Interviewer: The target is the PEP-CTERM protein-sorting domain-containing protein from unclassified Roseateles, and the binder is a nanobody. What chemical problem does this site pose?

Designer: It is a mixed surface, mostly strands. Greasy and aromatic patches sit beside threonines, serines and glycines, with a few acidic groups among them. A binder has to cover the greasy parts, satisfy the polar groups and answer the negative charge. Every gain or loss we discuss is a computed prediction, as are the structures; nothing here has been measured, and whether any design really binds is unknown.

Interviewer: Here are the starting sequences.
Target: MQFRPLLIAAAALLATSAQAVSYNFNGAIDAGSPSVLGLTFSGSYTVDTTALTGSGFEAVPLSAFSMTFMSVNYTLETGSSADYQDGVFLGLSYASGGPGWLITLNSGSVDASDAFLHYTHAIGAEGSGGYSISAVVPEPESYALMLGGLGLVGFMARRRKS
Starting nanobody: QVQLVESGGGLVQPGGSLRLSCVASGFTSSFKELNWFRQAPGKEREFVAGVLSGGGPTYYADSVKGRFTVSRDDAKNTVYLQMNSLKPEDTGVYYCKRVVSRSFGDLWGQGTQVTVSS

This is the structural model for those sequences.
């Protein structure tokens, strides 16, 4: 009757332990040129925060990034990060530029509440807007694995007690 | 009161180098972005290069990637643009722009002339 909880717990830990976590973000332009006011942006990113110390400023590299704005898809750029100060999430650092334009995501000063996107175009269009971040809900198969693993642990524990 | 002052422009031959400085004074908060723009006569200002706050990324227009490098010295409130392998098409007035928040309190320097003459 030996350690079925240990083996199941190890399997469950492997099933529930993710090194990197995905997040969604979204926002809208609320300041700037009339041509961009009210336009929305949305995206996702993936980051592994297991190496955070919780002390000082820490820029944790992103392993994935995607954003849509004005029907353009923006992808991961070198040096992109999720920013933390003393373990408090500030938002993102991201920049992408092309001919005559620049788009950035900026982190906040003390937390993510004043984090913002900034957009500049050579023809003089400019805009900014705050963004909100939420965790990605795990896909149904991941939930099924977690629930199945917990159910298996409970079933094996009940067998041993009986 | 706040100021941005660009310096380091001049006349240089193609293939030469210049280092521009953007010195900030009078600011009570750190910047979020500091961006270099340039304007040739009769053209719109165009983005050149920039840096985000903290240890954030530096970023470059395609026309200058590999030739220009942004760096910063926070103790001096200064951001630099190192320009190498200069071309005649790099000629223009170079401006720095400082972004401190999502509000567009645009602060531009007066500009520094760069002339690349073959």
What does the modelled interface look like before any edit?

Designer: In CDR1, the binder's E33 hydrogen-bonds to target T104, N106 and H118. In CDR2, L52, P57 and Y59 make mostly nonpolar contacts. In CDR3, K97 forms a salt bridge with target E126 and R102 one with target D30, while D106 sits near E126 with the same negative charge.

Interviewer: The first variant is E33D, in CDR1. It keeps the acid but shortens the side chain. What happens?

Designer: Predicted binding is far weaker, so E33 stays. E33 hydrogen-bonds to target T104, N106 and H118 and lies against all three. The model finds no reliable placement for D33, so its contacts can't be compared. The shorter side chain probably reaches this polar group less well.

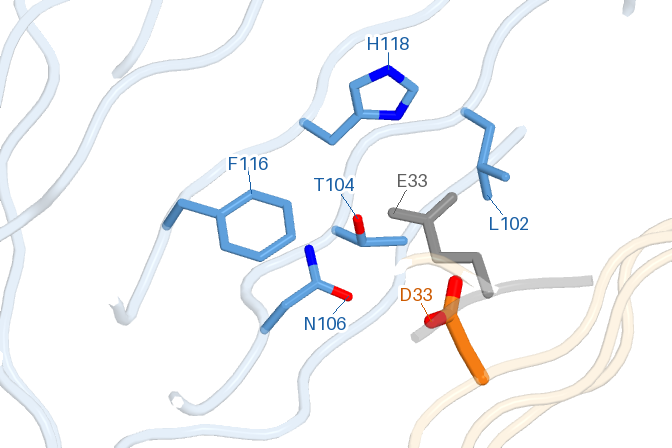
E33D, with the old side chain in gray, the new one in orange and target residues including T104, N106 and H118 in blue. Here and below, any dashes link polar atoms that lie close in one sampled model; a bond that most other predictions lack is treated as absent in the text.

Interviewer: Next is P57M in CDR2, replacing a compact proline with a long, flexible, nonpolar side chain.

Designer: The modelled interaction gets stronger, and P57M is carried forward. P57 touches target G79 and S93; M57 reaches E77, G79, Y94 and A95. Its greater length likely lets it cover more of the surface. Elsewhere, G54 gains a backbone hydrogen bond to target S93, while F104 loses its contact with G127.

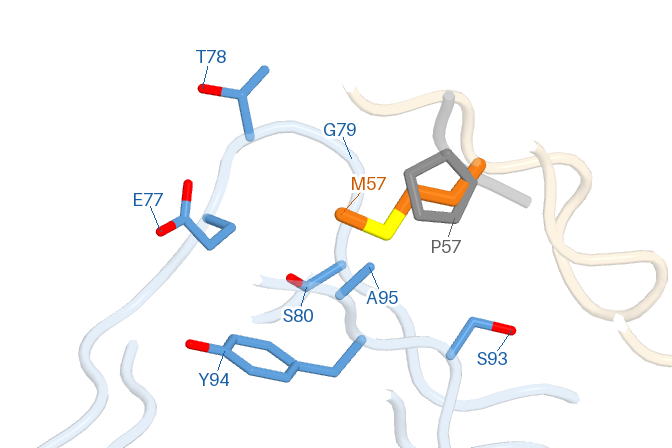
P57M beside target residues including E77, G79, Y94 and A95.

Interviewer: With M57 in place, the neighbouring loop residue changes: G54K. Does a long, charged side chain matter here?

Designer: Hardly: predicted binding is about the same, and G54 stays. The glycine's backbone hydrogen bond to target S93 disappears, while K54 lies against target F57 and L90. The new contacts may simply offset the lost bond.

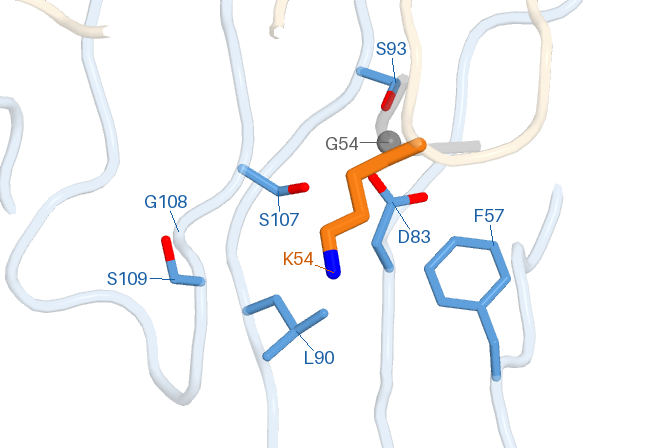
G54K near target residues including F57, L90 and S93.

Interviewer: Back to CDR1 with E33L, which is similar in size to glutamate but has no charge.

Designer: It is expected to hurt badly, and E33 stays. In the best design so far, E33 hydrogen-bonds to target T104, N106 and H118; L33 makes only faint contact with those residues. A nonpolar side chain can't replace those hydrogen bonds, which probably explains much of the loss.

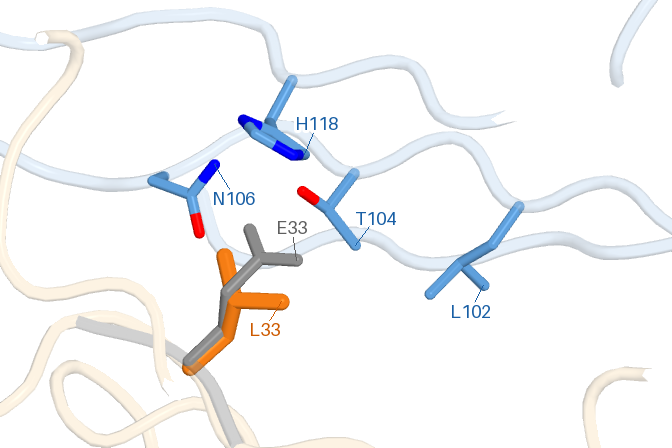
E33L beside target T104, N106 and H118.

Interviewer: Now a pair, M57R in CDR2 and F104Y in CDR3. One adds positive charge, the other a hydroxyl.

Designer: The modelled interface deteriorates, and neither edit is kept. R57 hydrogen-bonds to the backbone of target G79 but loses M57's contacts with E77, Y94 and A95. F104 sits against target A31, G32 and E126, whereas Y104 only grazes E126. Both positions lose contact, so this variant alone can't say which edit is responsible.

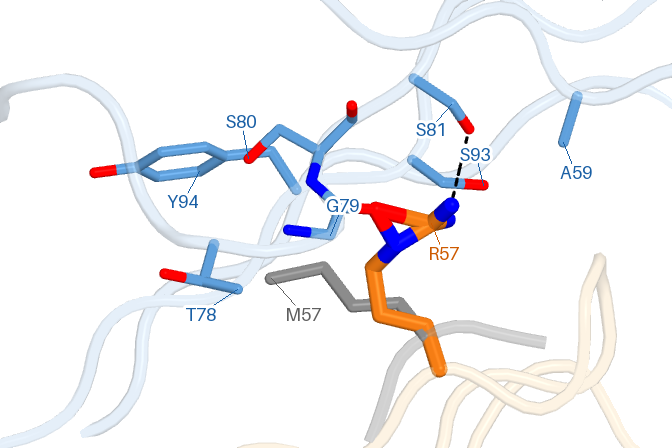
M57R beside target residues including G79, S93 and Y94.

Interviewer: Another pair: Y59T in CDR2 trims an aromatic ring, and R102K in CDR3 swaps one positive side chain for another.

Designer: Predicted binding is weaker, so Y59 and R102 remain. Y59 touches target A95 and L102; T59 keeps only A95. K102 preserves the salt bridge with D30, the contact with F116 and the backbone hydrogen bond to S128, but loses G129. The smaller residue at 59 may contribute to the loss, though the two edits aren't separated.

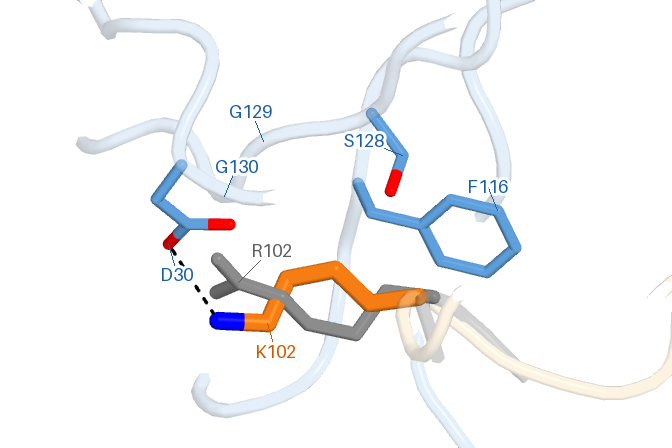
R102K near target residues including D30, F116, S128 and G129.

Interviewer: What if position 59 gets larger instead, with Y59W?

Designer: The predicted effect is negative, and Y59 stays. W59 still touches target A95 and L102, so its own contacts don't explain the result. The binder's N35 loses its contact with L102, while F104 gains G127 and S128. The bulkier ring may disturb its surroundings.

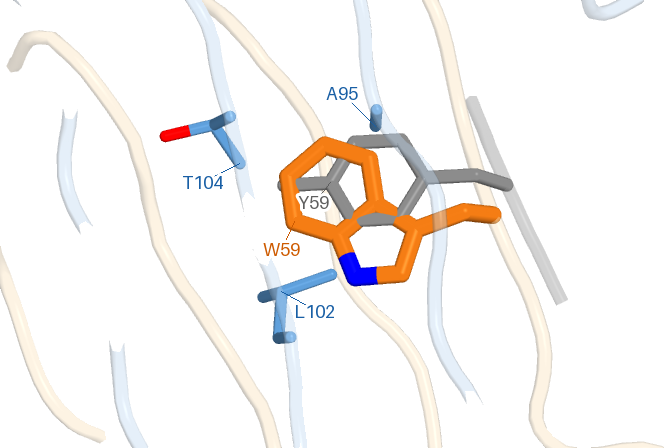
Y59W beside target A95, L102 and T104.

Interviewer: The next variant combines L52I, a subtle reshaping, with M57G, which removes a side chain altogether. Both are in CDR2.

Designer: Predicted binding drops sharply, so L52 and M57 stay. I52 keeps L52's contacts with target S93, Y94 and T104. G57 has no lasting contact, where M57 touches E77, G79, Y94 and A95. Losing that nonpolar side chain is the likelier cause, but L52I isn't tested alone. F104's added contacts with G127 and S128 don't rescue the variant.

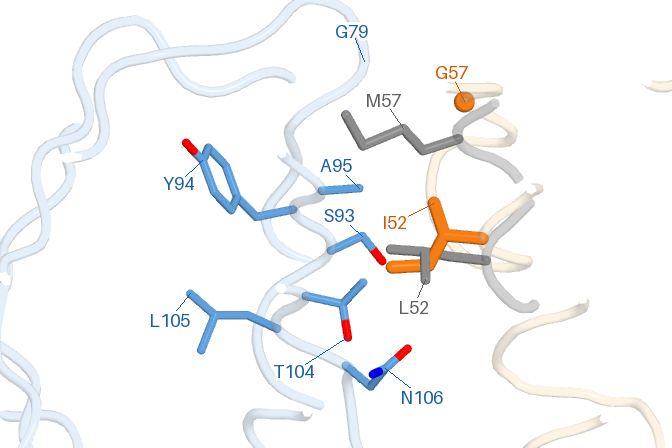
L52I and M57G near target residues including G79, S93, Y94 and T104.

Interviewer: F104Y now appears on its own. What does the hydroxyl do?

Designer: Very little: predicted binding is essentially unchanged, and F104 stays. Y104 keeps contact with target G32 and E126 but loses A31. Both side chains are aromatic, which may be why the swap is tolerated. It also makes M57R the likelier source of the earlier pair's loss.

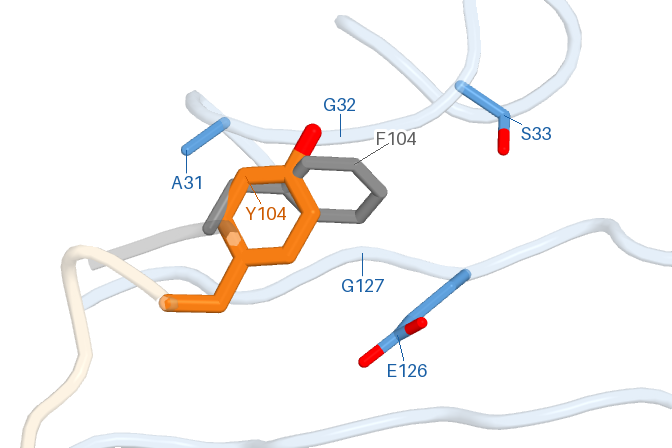
F104Y beside target residues including A31, G32 and E126.

Interviewer: Then R102L, which takes away the positive charge in CDR3.

Designer: The modelled interaction becomes much weaker, and R102 stays. R102 forms a salt bridge with target D30, touches F116 and G129, and makes a backbone hydrogen bond to S128. L102 has no lasting contact, and G54's backbone bond to S93 is lost too. A nonpolar side chain can't pair with D30, a plausible reason for the drop.

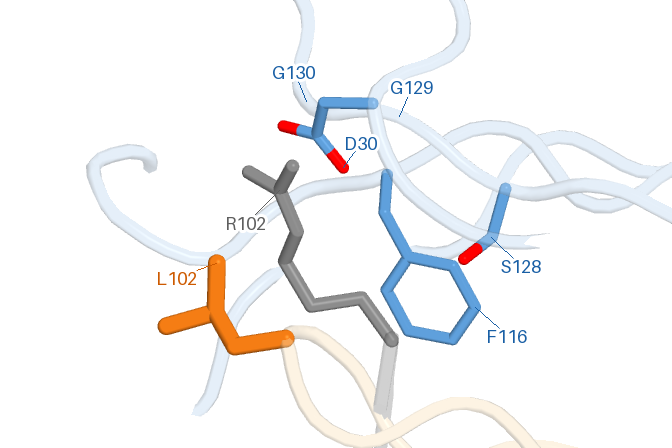
R102L near target residues including D30, F116, S128 and G129.

Interviewer: The next pair is G55N, adding a polar side chain to CDR2, and D106A, removing a negative charge from CDR3.

Designer: This pair is expected to help, and both edits are carried forward. G55 barely meets the target; N55 touches F57 and S93 and hydrogen-bonds to S81 and to the backbone of G79. D106 sits near the like-charged E126, and A106 ends that repulsion. Either change could contribute, and the pair doesn't show how much each does. There are costs: E33 loses H118, and G54 loses its backbone bond to S93.

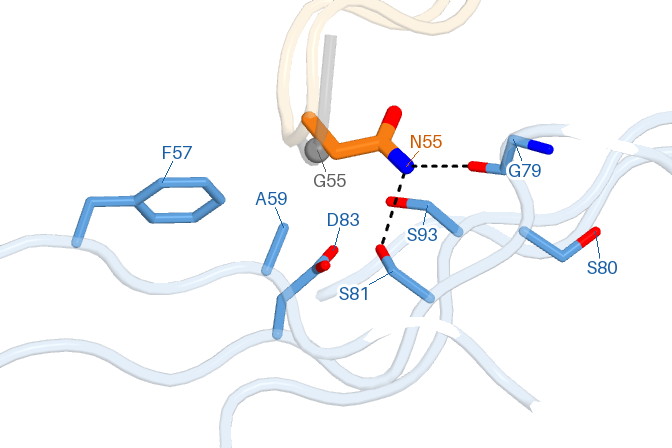
G55N beside target residues including F57, G79, S81 and S93.

Interviewer: On that new best design so far, K97R exchanges one positive CDR3 side chain for another.

Designer: Predicted binding barely moves, and K97 stays. K97 hydrogen-bonds to target T120 and forms a salt bridge with E126. R97 keeps the salt bridge but not the T120 bond, while E33 regains its hydrogen bond and contact with H118. The preserved charge pairing probably matters most.

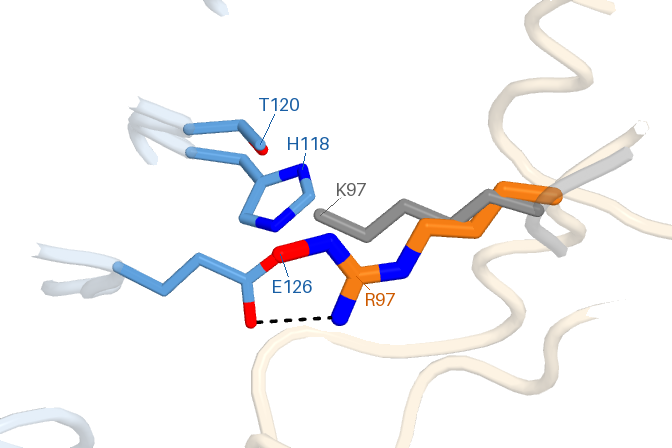
K97R beside target H118, T120 and E126.

Interviewer: M57L and F104Y come together next: a different nonpolar shape in CDR2, and the tyrosine again in CDR3.

Designer: The modelled interface is about as good as before, so neither edit is adopted. L57 keeps target G79 and Y94 but loses A95. F104 has no lasting contact in this design, whereas Y104 touches A31 and G32, and E33 regains contact with H118. Leucine is still nonpolar, which may be why it serves nearly as well.

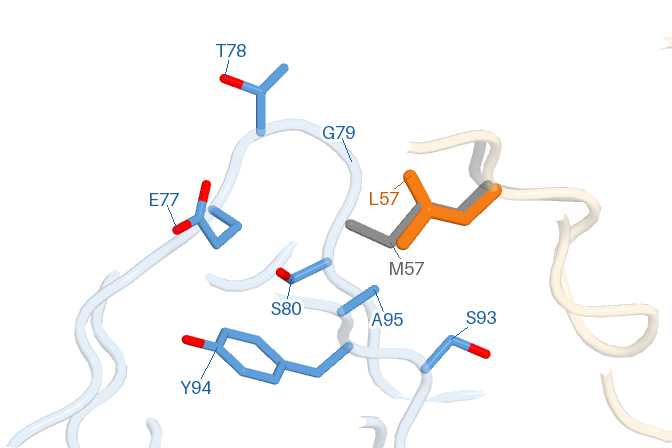
M57L near target residues including G79, Y94 and A95.

Interviewer: Position 102 returns with R102N, which is shorter and uncharged but still polar.

Designer: Predicted binding holds steady, and R102 stays. N102 replaces the salt bridge to target D30 with a hydrogen bond. It also touches F116, S128 and G129 and hydrogen-bonds to the backbone of G129. Polarity may therefore be enough here, which fits leucine's poor showing.

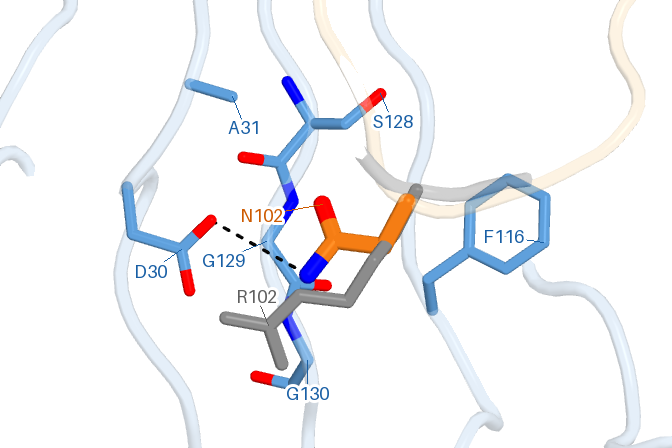
R102N beside target residues including D30, F116, S128 and G129.

Interviewer: A106S puts a small hydroxyl near the target's E126.

Designer: No real change is predicted, so A106 stays. A106 barely meets E126, while S106 hydrogen-bonds to it. That added bond brings no visible benefit, and the contacts don't show why.

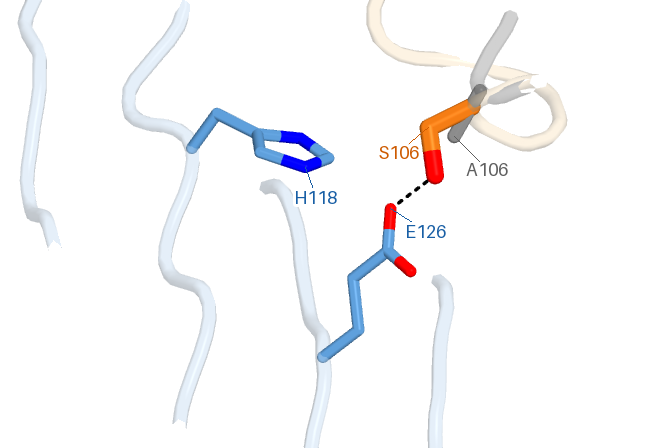
A106S beside target H118 and E126.

Interviewer: The next CDR2 pair is G54E, adding negative charge, and M57A, shortening the nonpolar side chain.

Designer: Predicted binding stays level, and neither edit is taken up. E54 makes only slight contact with several target residues, including F57 and S93. A57 keeps G79 but loses Y94 and A95. The lost contacts would suggest some harm, so the contacts don't explain this result, and the pair could hide opposing effects.

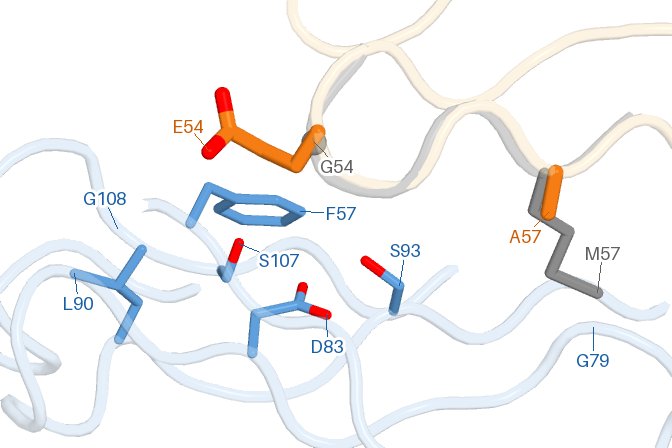
M57A and G54E near target residues including F57, G79, D83 and S93.

Interviewer: And N35Y, placing a large aromatic ring in CDR1?

Designer: The modelled interaction gets weaker, so N35 stays. Y35 keeps target L102 and adds H118, and E33 regains H118 as well. But F37 loses T120, F47 loses G97, and K97 loses its hydrogen bond to T120. The extra bulk may be disturbing these neighbours.

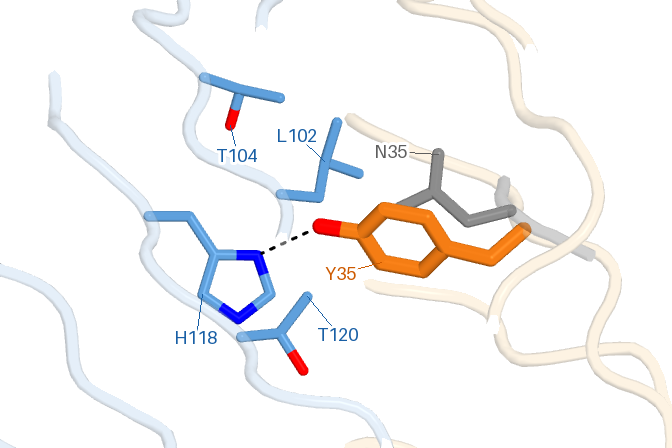
N35Y beside target L102, T104, H118 and T120.

Interviewer: Which design stands at the end?

Designer: The one carrying P57M, G55N and D106A. Its predicted binding is far stronger than the starting design's, and its modelled interface is confident.
Final nanobody: QVQLVESGGGLVQPGGSLRLSCVASGFTSSFKELNWFRQAPGKEREFVAGVLSGNGMTYYADSVKGRFTVSRDDAKNTVYLQMNSLKPEDTGVYYCKRVVSRSFGALWGQGTQVTVSS

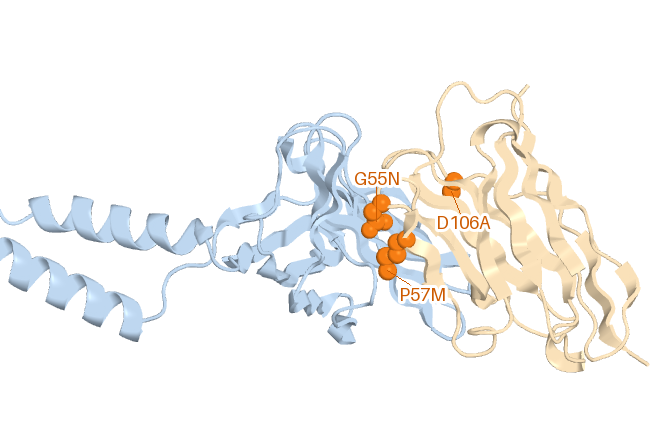
The whole final complex, with the target in pale blue, the binder in pale orange and the side chains that differ from the start as orange spheres.

Interviewer: So what does this target want from a binder?

Designer: The predictions favor a glutamate at 33, facing target T104 and N106; both a shorter acid and a nonpolar side chain cost a great deal. At 102 they favor a polar side chain that can engage D30. Arginine and asparagine fare alike, leucine fares far worse, and lysine is seen only alongside Y59T. At 97, either positive residue suits E126.

In CDR2, tyrosine at 59 is favored over the larger tryptophan; threonine's part in its losing pair is unresolved. Position 57 suits methionine or leucine. Arginine looks unfavorable there, and glycine is suspect, but alanine holds up when paired with G54E, so a long side chain isn't strictly required. Asparagine at 55 offers useful polar contacts, though its benefit is never separated from that of D106A.

At 35, asparagine is favored over bulky tyrosine. Near E126, it seems sensible to avoid negative charge at 106, where alanine and serine do equally well. Position 104 accepts either phenylalanine or tyrosine. Overall, the predictions favor matching charge and polarity at the acidic and polar spots, nonpolar cover beside Y94 and A95, and caution with added bulk.